Student: The target is a bacterial DUF3574 domain-containing protein, possibly just one domain of it: MATRPNAIKATLFFPLFDNDGNPFDQETWRWWQREMKRLDVDFSELGLAGGAWRGQKDRCRWIMTVIREEKLTEIREFLREARTRFGQTVMYLDYHPVFLDLVK

The starting binder is a nanobody, numbered sequentially along its chain: EVQLVESGGGLVQPGGSLRLSCTTSTSLSSLDYVGWYRQAPGKQRELVASISIYGSTNYADSMKGRFTISRDNARNTVFLEMNNLTTEDTAVYYCNALRLPGVLDYDNYWGQGTQVTVSS

Where do they meet?

Tutor: The site spans the target's loop residues L16, F17 and G21 to F24, a helical face including W29, W32 and M36, and a stretch from Q56 to R61 beside E45 and L48. Every structure and outcome here is computed, not measured. Each step is compared with the parent, the best design so far.

Student: Take L98→W/D105→Y in CDR3. L98 rests against the target's L16 and F17, and the D105 backbone hydrogen-bonds to its R61.

Tutor: The pair is predicted to be harmful, and the binder no longer settles into a reliable position. Two bulky rings may crowd the interface, though neither can be blamed alone.

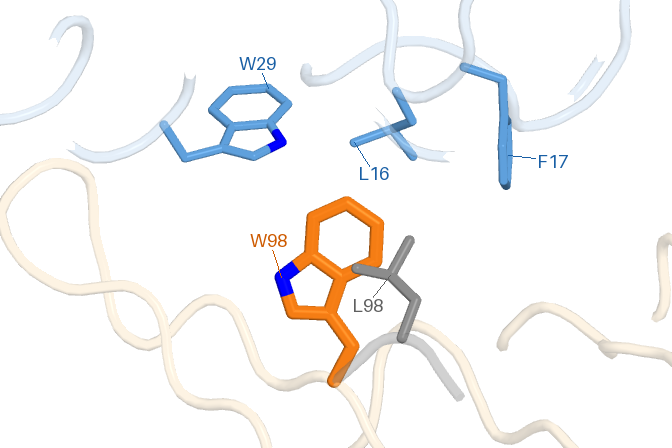
L98→W near the target's L16, F17 and W29, with the old side chain gray, the new one orange and target residues blue. Dashes in these pictures mark polar contacts in a single prediction; only those that persist from model to model count as bonds in the text.

Student: What about L98→I alone, at that same L16 and F17 contact?

Tutor: A large predicted gain, and it becomes the parent. I98 keeps only F17, and the binder's Y106 loses its hydrogen bonds, but its Y33, S52 and Y54 now engage the target's D58. Isoleucine branches closer to the backbone, which may reseat the binder in favor of those contacts.

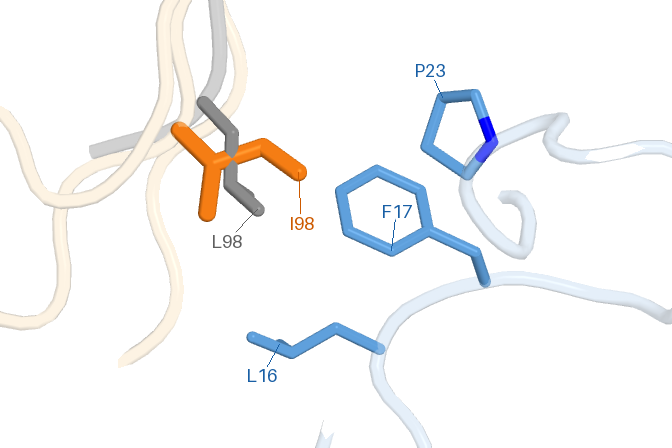
L98→I with the target's L16, F17 and P23.

Student: And Y33→F/I53→L? In CDR1, Y33 touches the target's L16, F17, L48 and D58, and hydrogen-bonds to the D58 backbone. I53 in CDR2 grazes L48.

Tutor: They are predicted to be harmless but no improvement, so the parent stays. F33 keeps the hydrophobic contacts, L53 has no lasting partner, and the binder's 33, S52 and Y54 all release D58. The tyrosine hydroxyl seems dispensable.

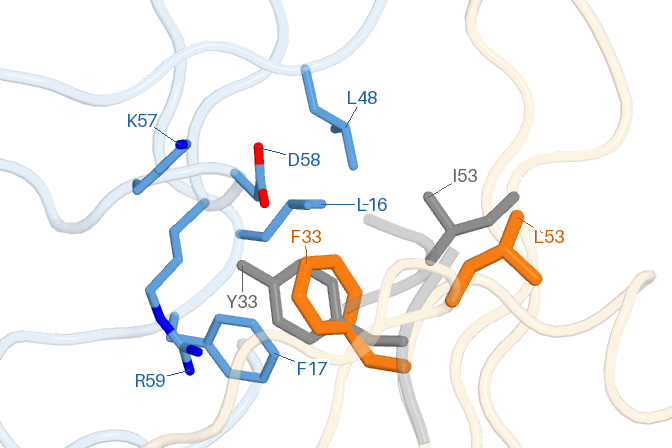
Y33→F/I53→L with the target's L16, F17, L48, D58 and R59.

Student: Y106 in CDR3 lies against the target's L16 and W29. What does Y106→V do?

Tutor: Predicted binding is weaker. Valine keeps W29 but loses L16, and the binder's N58 and L100 lose contacts with the target's R59 and R61. It is probably too short to fill the ring's space.

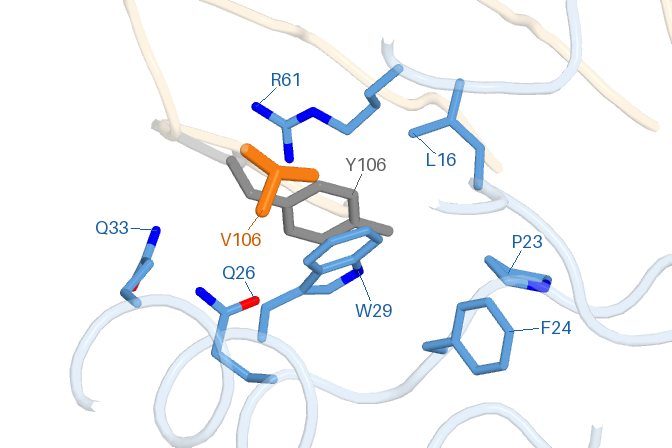
Y106→V with the target's L16, Q26 and W29.

Student: How about L104→V/N108→S in CDR3? L104 sits on the target's W32 and M36, with backbone hydrogen bonds to Q33 and E45. N108 only brushes P23 and Q26.

Tutor: That is a large predicted loss. V104 still meets W32 and M36 but loses the E45 bond, and S108 holds nothing steadily. A shorter side chain at 104 may seat the loop poorly, though S108 could contribute.

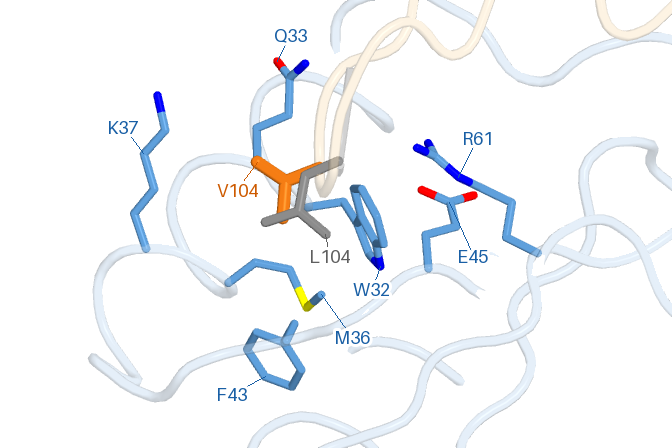
L104→V with the target's W32, Q33, M36 and E45.

Student: Then N96→V/L104→W? N96 makes marginal contact with the target's P23, and L104 is on W32 and M36 as before.

Tutor: This is computed to be strongly unfavorable, with no dependable binding arrangement. Tryptophan may be too big for leucine's place against the helix, but V96 could also disturb the base of CDR3.

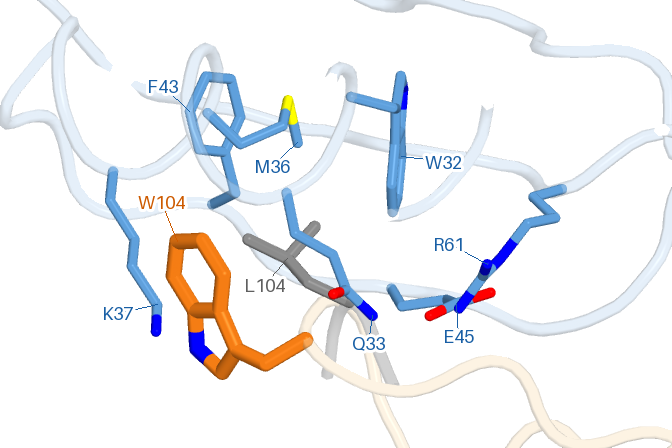
L104→W with the target's W32, Q33, M36 and E45.

Student: What of I98→L/Y106→L? I98 touches the target's F17, and Y106 its L16 and W29.

Tutor: They are expected to hurt. L98 keeps F17, while L106 trades L16 for R61 and a backbone bond to Q26. The D58 contacts that arrived with isoleucine disappear, which suggests that 98 influences how the other loops sit. Losing the ring at 106 may matter too.

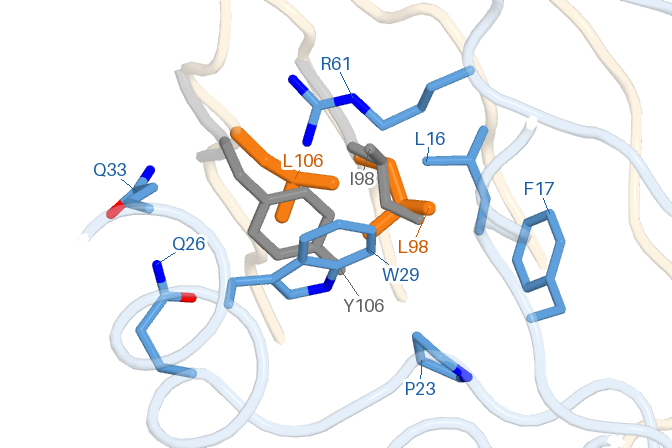
I98→L/Y106→L with the target's L16, F17, Q26, W29 and R61.

Student: N108 just skims the target's P23 and Q26. What happens with N108→L?

Tutor: It is predicted to be helpful and is carried forward. L108 lies against P23, and its backbone hydrogen-bonds to Q26. Proline's nonpolar ring plausibly suits leucine better than a polar amide.

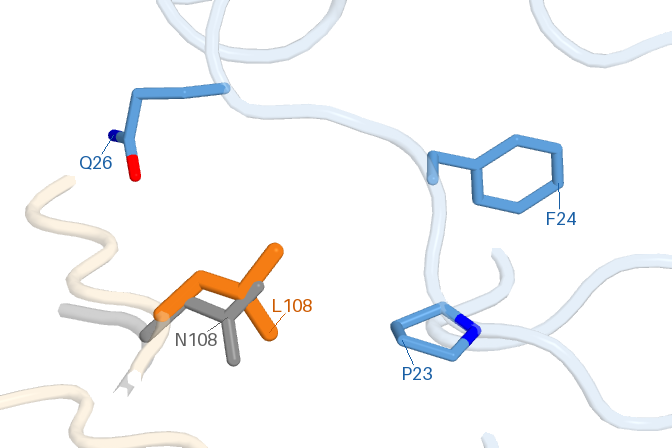
N108→L with the target's P23, F24 and Q26.

Student: Consider Y54→E/Y106→F. Y54 in CDR2 contacts the target's L48 and D58. Y106 touches L16 and W29, and in this parent hydrogen-bonds to the F24 backbone and, through its own backbone, to Q26.

Tutor: Predicted binding is about the same, so neither is kept. F106 retains everything but the F24 bond, suggesting that the ring matters more than the hydroxyl. E54 finds no stable partner and the binder's Y33 and S52 let go of D58, perhaps offset by new contacts with the target's R59, L48 and D25.

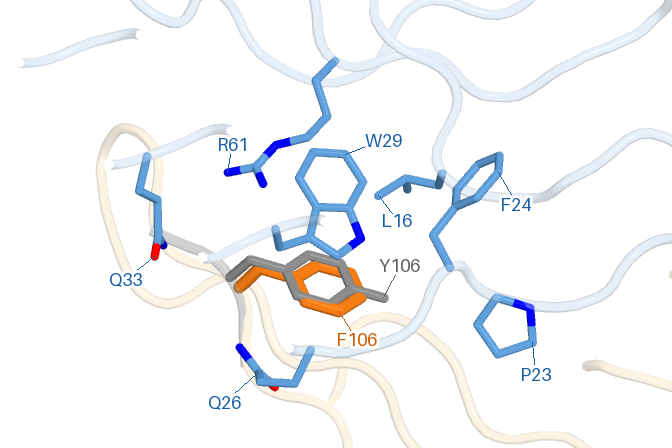
Y106→F with the target's L16, F24, Q26 and W29.

Student: And L104→I/D105→W? L104 has the target's W32 and M36 plus backbone bonds to Q33 and E45, and D105 has its backbone bond to R61.

Tutor: A predicted loss, despite broader contact. I104 adds the target's K37, both new side chains touch Q33, and the R61 bond survives. But the E45 bond goes, as it did with valine. Branching near the backbone may fit badly at 104, although W105 could share the blame.

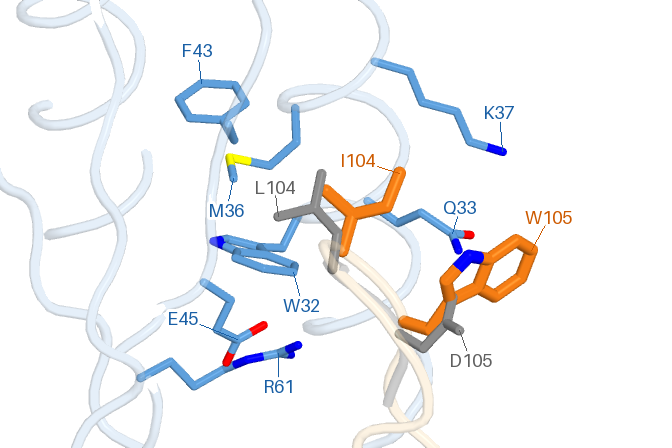
L104→I/D105→W with the target's W32, Q33, M36, K37, E45 and R61.

Student: What about Y33→V/D107→Y? Y33 spans the target's L16, F17, L48 and D58, bonding to the D58 backbone. D107 in CDR3 hardly reaches Q26.

Tutor: The pair is computed to be favorable and joins the parent. V33 touches only F17 and Y107 has no consistent contact, while the binder's I98 gains the target's L16 and V103 gains F43. A smaller residue at 33 may let CDR3 settle closer, or removing the charge at 107 may help. The contacts don't decide it.

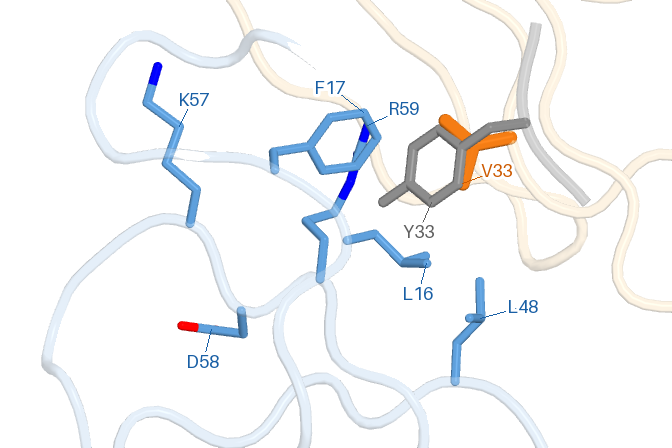
Y33→V with the target's L16, F17, L48 and D58.

Student: The binder's N58, in CDR2, is at the fringe of the target's K57 and R59. How does N58→R fare?

Tutor: It is expected to hurt. The new arginine lies against the target's R59, and the binder's I98 loses L16. Repulsion between the neighboring positive charges is the likely cause.

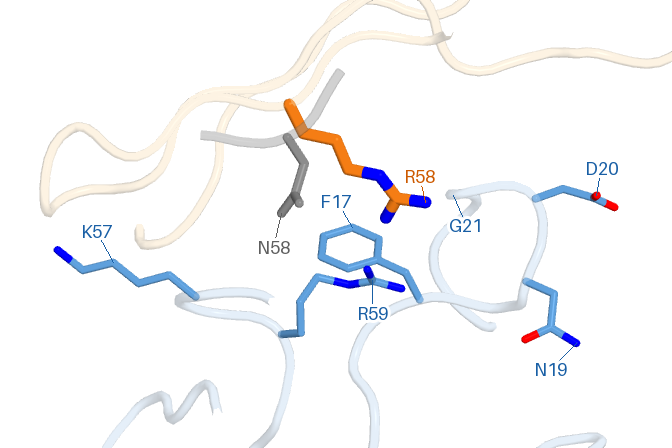
N58→R with the target's K57 and R59.

Student: And D32→S/N58→L? D32 in CDR1 has faint contact with the target's L48, and N58 is again beside K57 and R59.

Tutor: Predicted binding is stronger, and both are kept. S32 remains peripheral, while L58 meets the target's Q56. The binder's V33 gains R59, Y54 regains D58, and S56 hydrogen-bonds to the K57 backbone. An uncharged leucine may let CDR2 lie closer, but its effect can't be separated from that of S32.

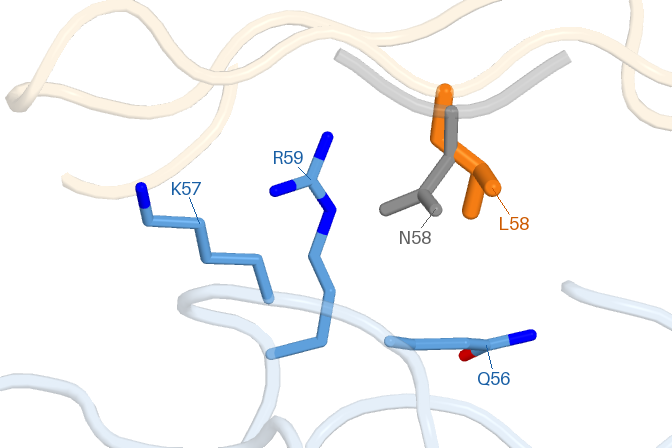
N58→L with the target's Q56, K57 and R59.

Student: What about S52→Y/V103→F? S52 in CDR2 touches and hydrogen-bonds to the target's D58, and V103 in CDR3 leans on F43.

Tutor: That is computed to be unfavorable. Y52 leaves D58 for F17 and R59, and F103 spreads over F43, S44 and E45. Meanwhile the binder's S50 loses its hydrogen bonds to R59, and V33 loses R59 too. The ring at 52 probably displaces a snug polar network, though F103 may play a part.

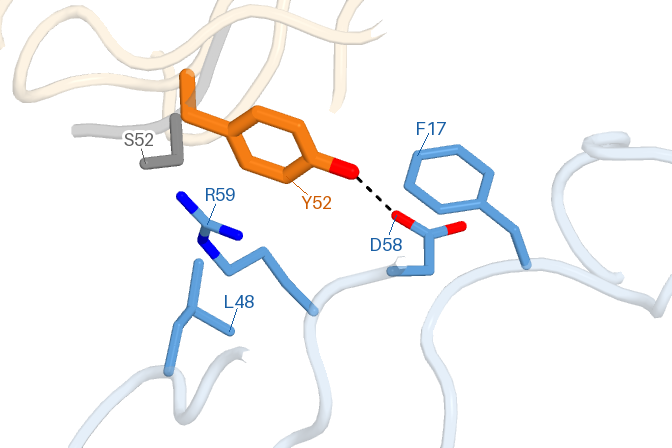
S52→Y with the target's F17, L48, D58 and R59.

Student: I51 in CDR2 scarcely meets the target's R59. What does I51→Y do?

Tutor: It is predicted to be harmful. Y51 is just as marginal, and the binder's Y106 even gains the target's L16, so the contacts don't explain it. This position usually faces into a nanobody's core, where tyrosine might fit poorly.

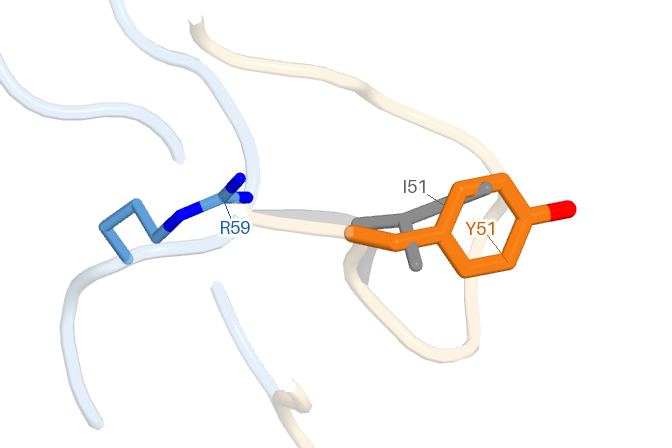
I51→Y with the target's R59.

Student: And G102→R/L108→T in CDR3? G102 is at the edge of the target's E45 and R61, and L108 rests on P23.

Tutor: There is no real predicted change, so the parent stays. R102 only grazes E45, and T108 gives up P23 for a slight touch on Q26, while the binder's Y37 gains the target's N22. Either the P23 contact is a modest advantage or something here compensates.

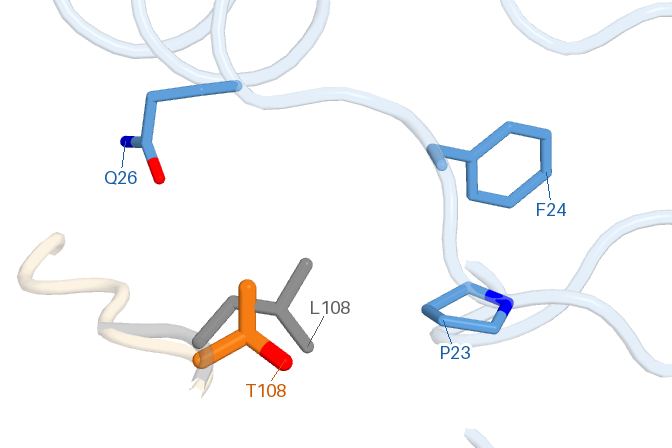
L108→T with the target's P23, F24 and Q26.

Student: Which design is best overall?

Tutor: The one carrying D32→S/Y33→V/N58→L/L98→I/D107→Y/N108→L. Its predicted binding is much stronger than the start's, and its interface is confidently modelled: EVQLVESGGGLVQPGGSLRLSCTTSTSLSSLSVVGWYRQAPGKQRELVASISIYGSTLYADSMKGRFTISRDNARNTVFLEMNNLTTEDTAVYYCNAIRLPGVLDYYLYWGQGTQVTVSS

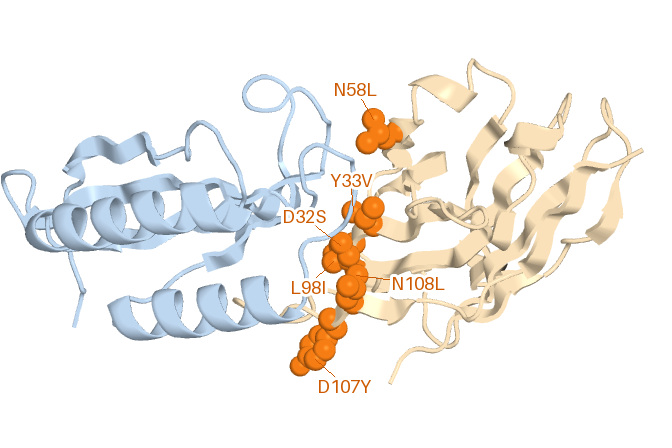
The whole final complex, with the target pale blue, the binder pale orange and side chains that differ from the start as orange spheres.

Student: So what does this target want from a binder?

Tutor: The predictions favor hydrophobic side chains of the right shape along CDR3: isoleucine at 98 against the target's L16 and F17, leucine at 104 on W32 and M36, and an aromatic ring at 106 by W29. The backbone at 104 and 105 bonds to the target's Q33, E45 and R61. Leucine at 108 joins the framework's Y37 and W110 around the target's P23, though it appears less essential.

On the other side, they favor small polar residues, with the binder's S50, S52 and S56 hydrogen-bonding along the target's K57 to R59. Valine suffices at binder position 33, and leucine suits 58.

They disfavor a positive charge at 58, valine at 106 and tyrosine at 51. With less certainty, since these came in pairs, they also disfavor replacing L104 or putting large rings at 52, 98 or 105. Touching more of the target does not by itself bring a predicted gain.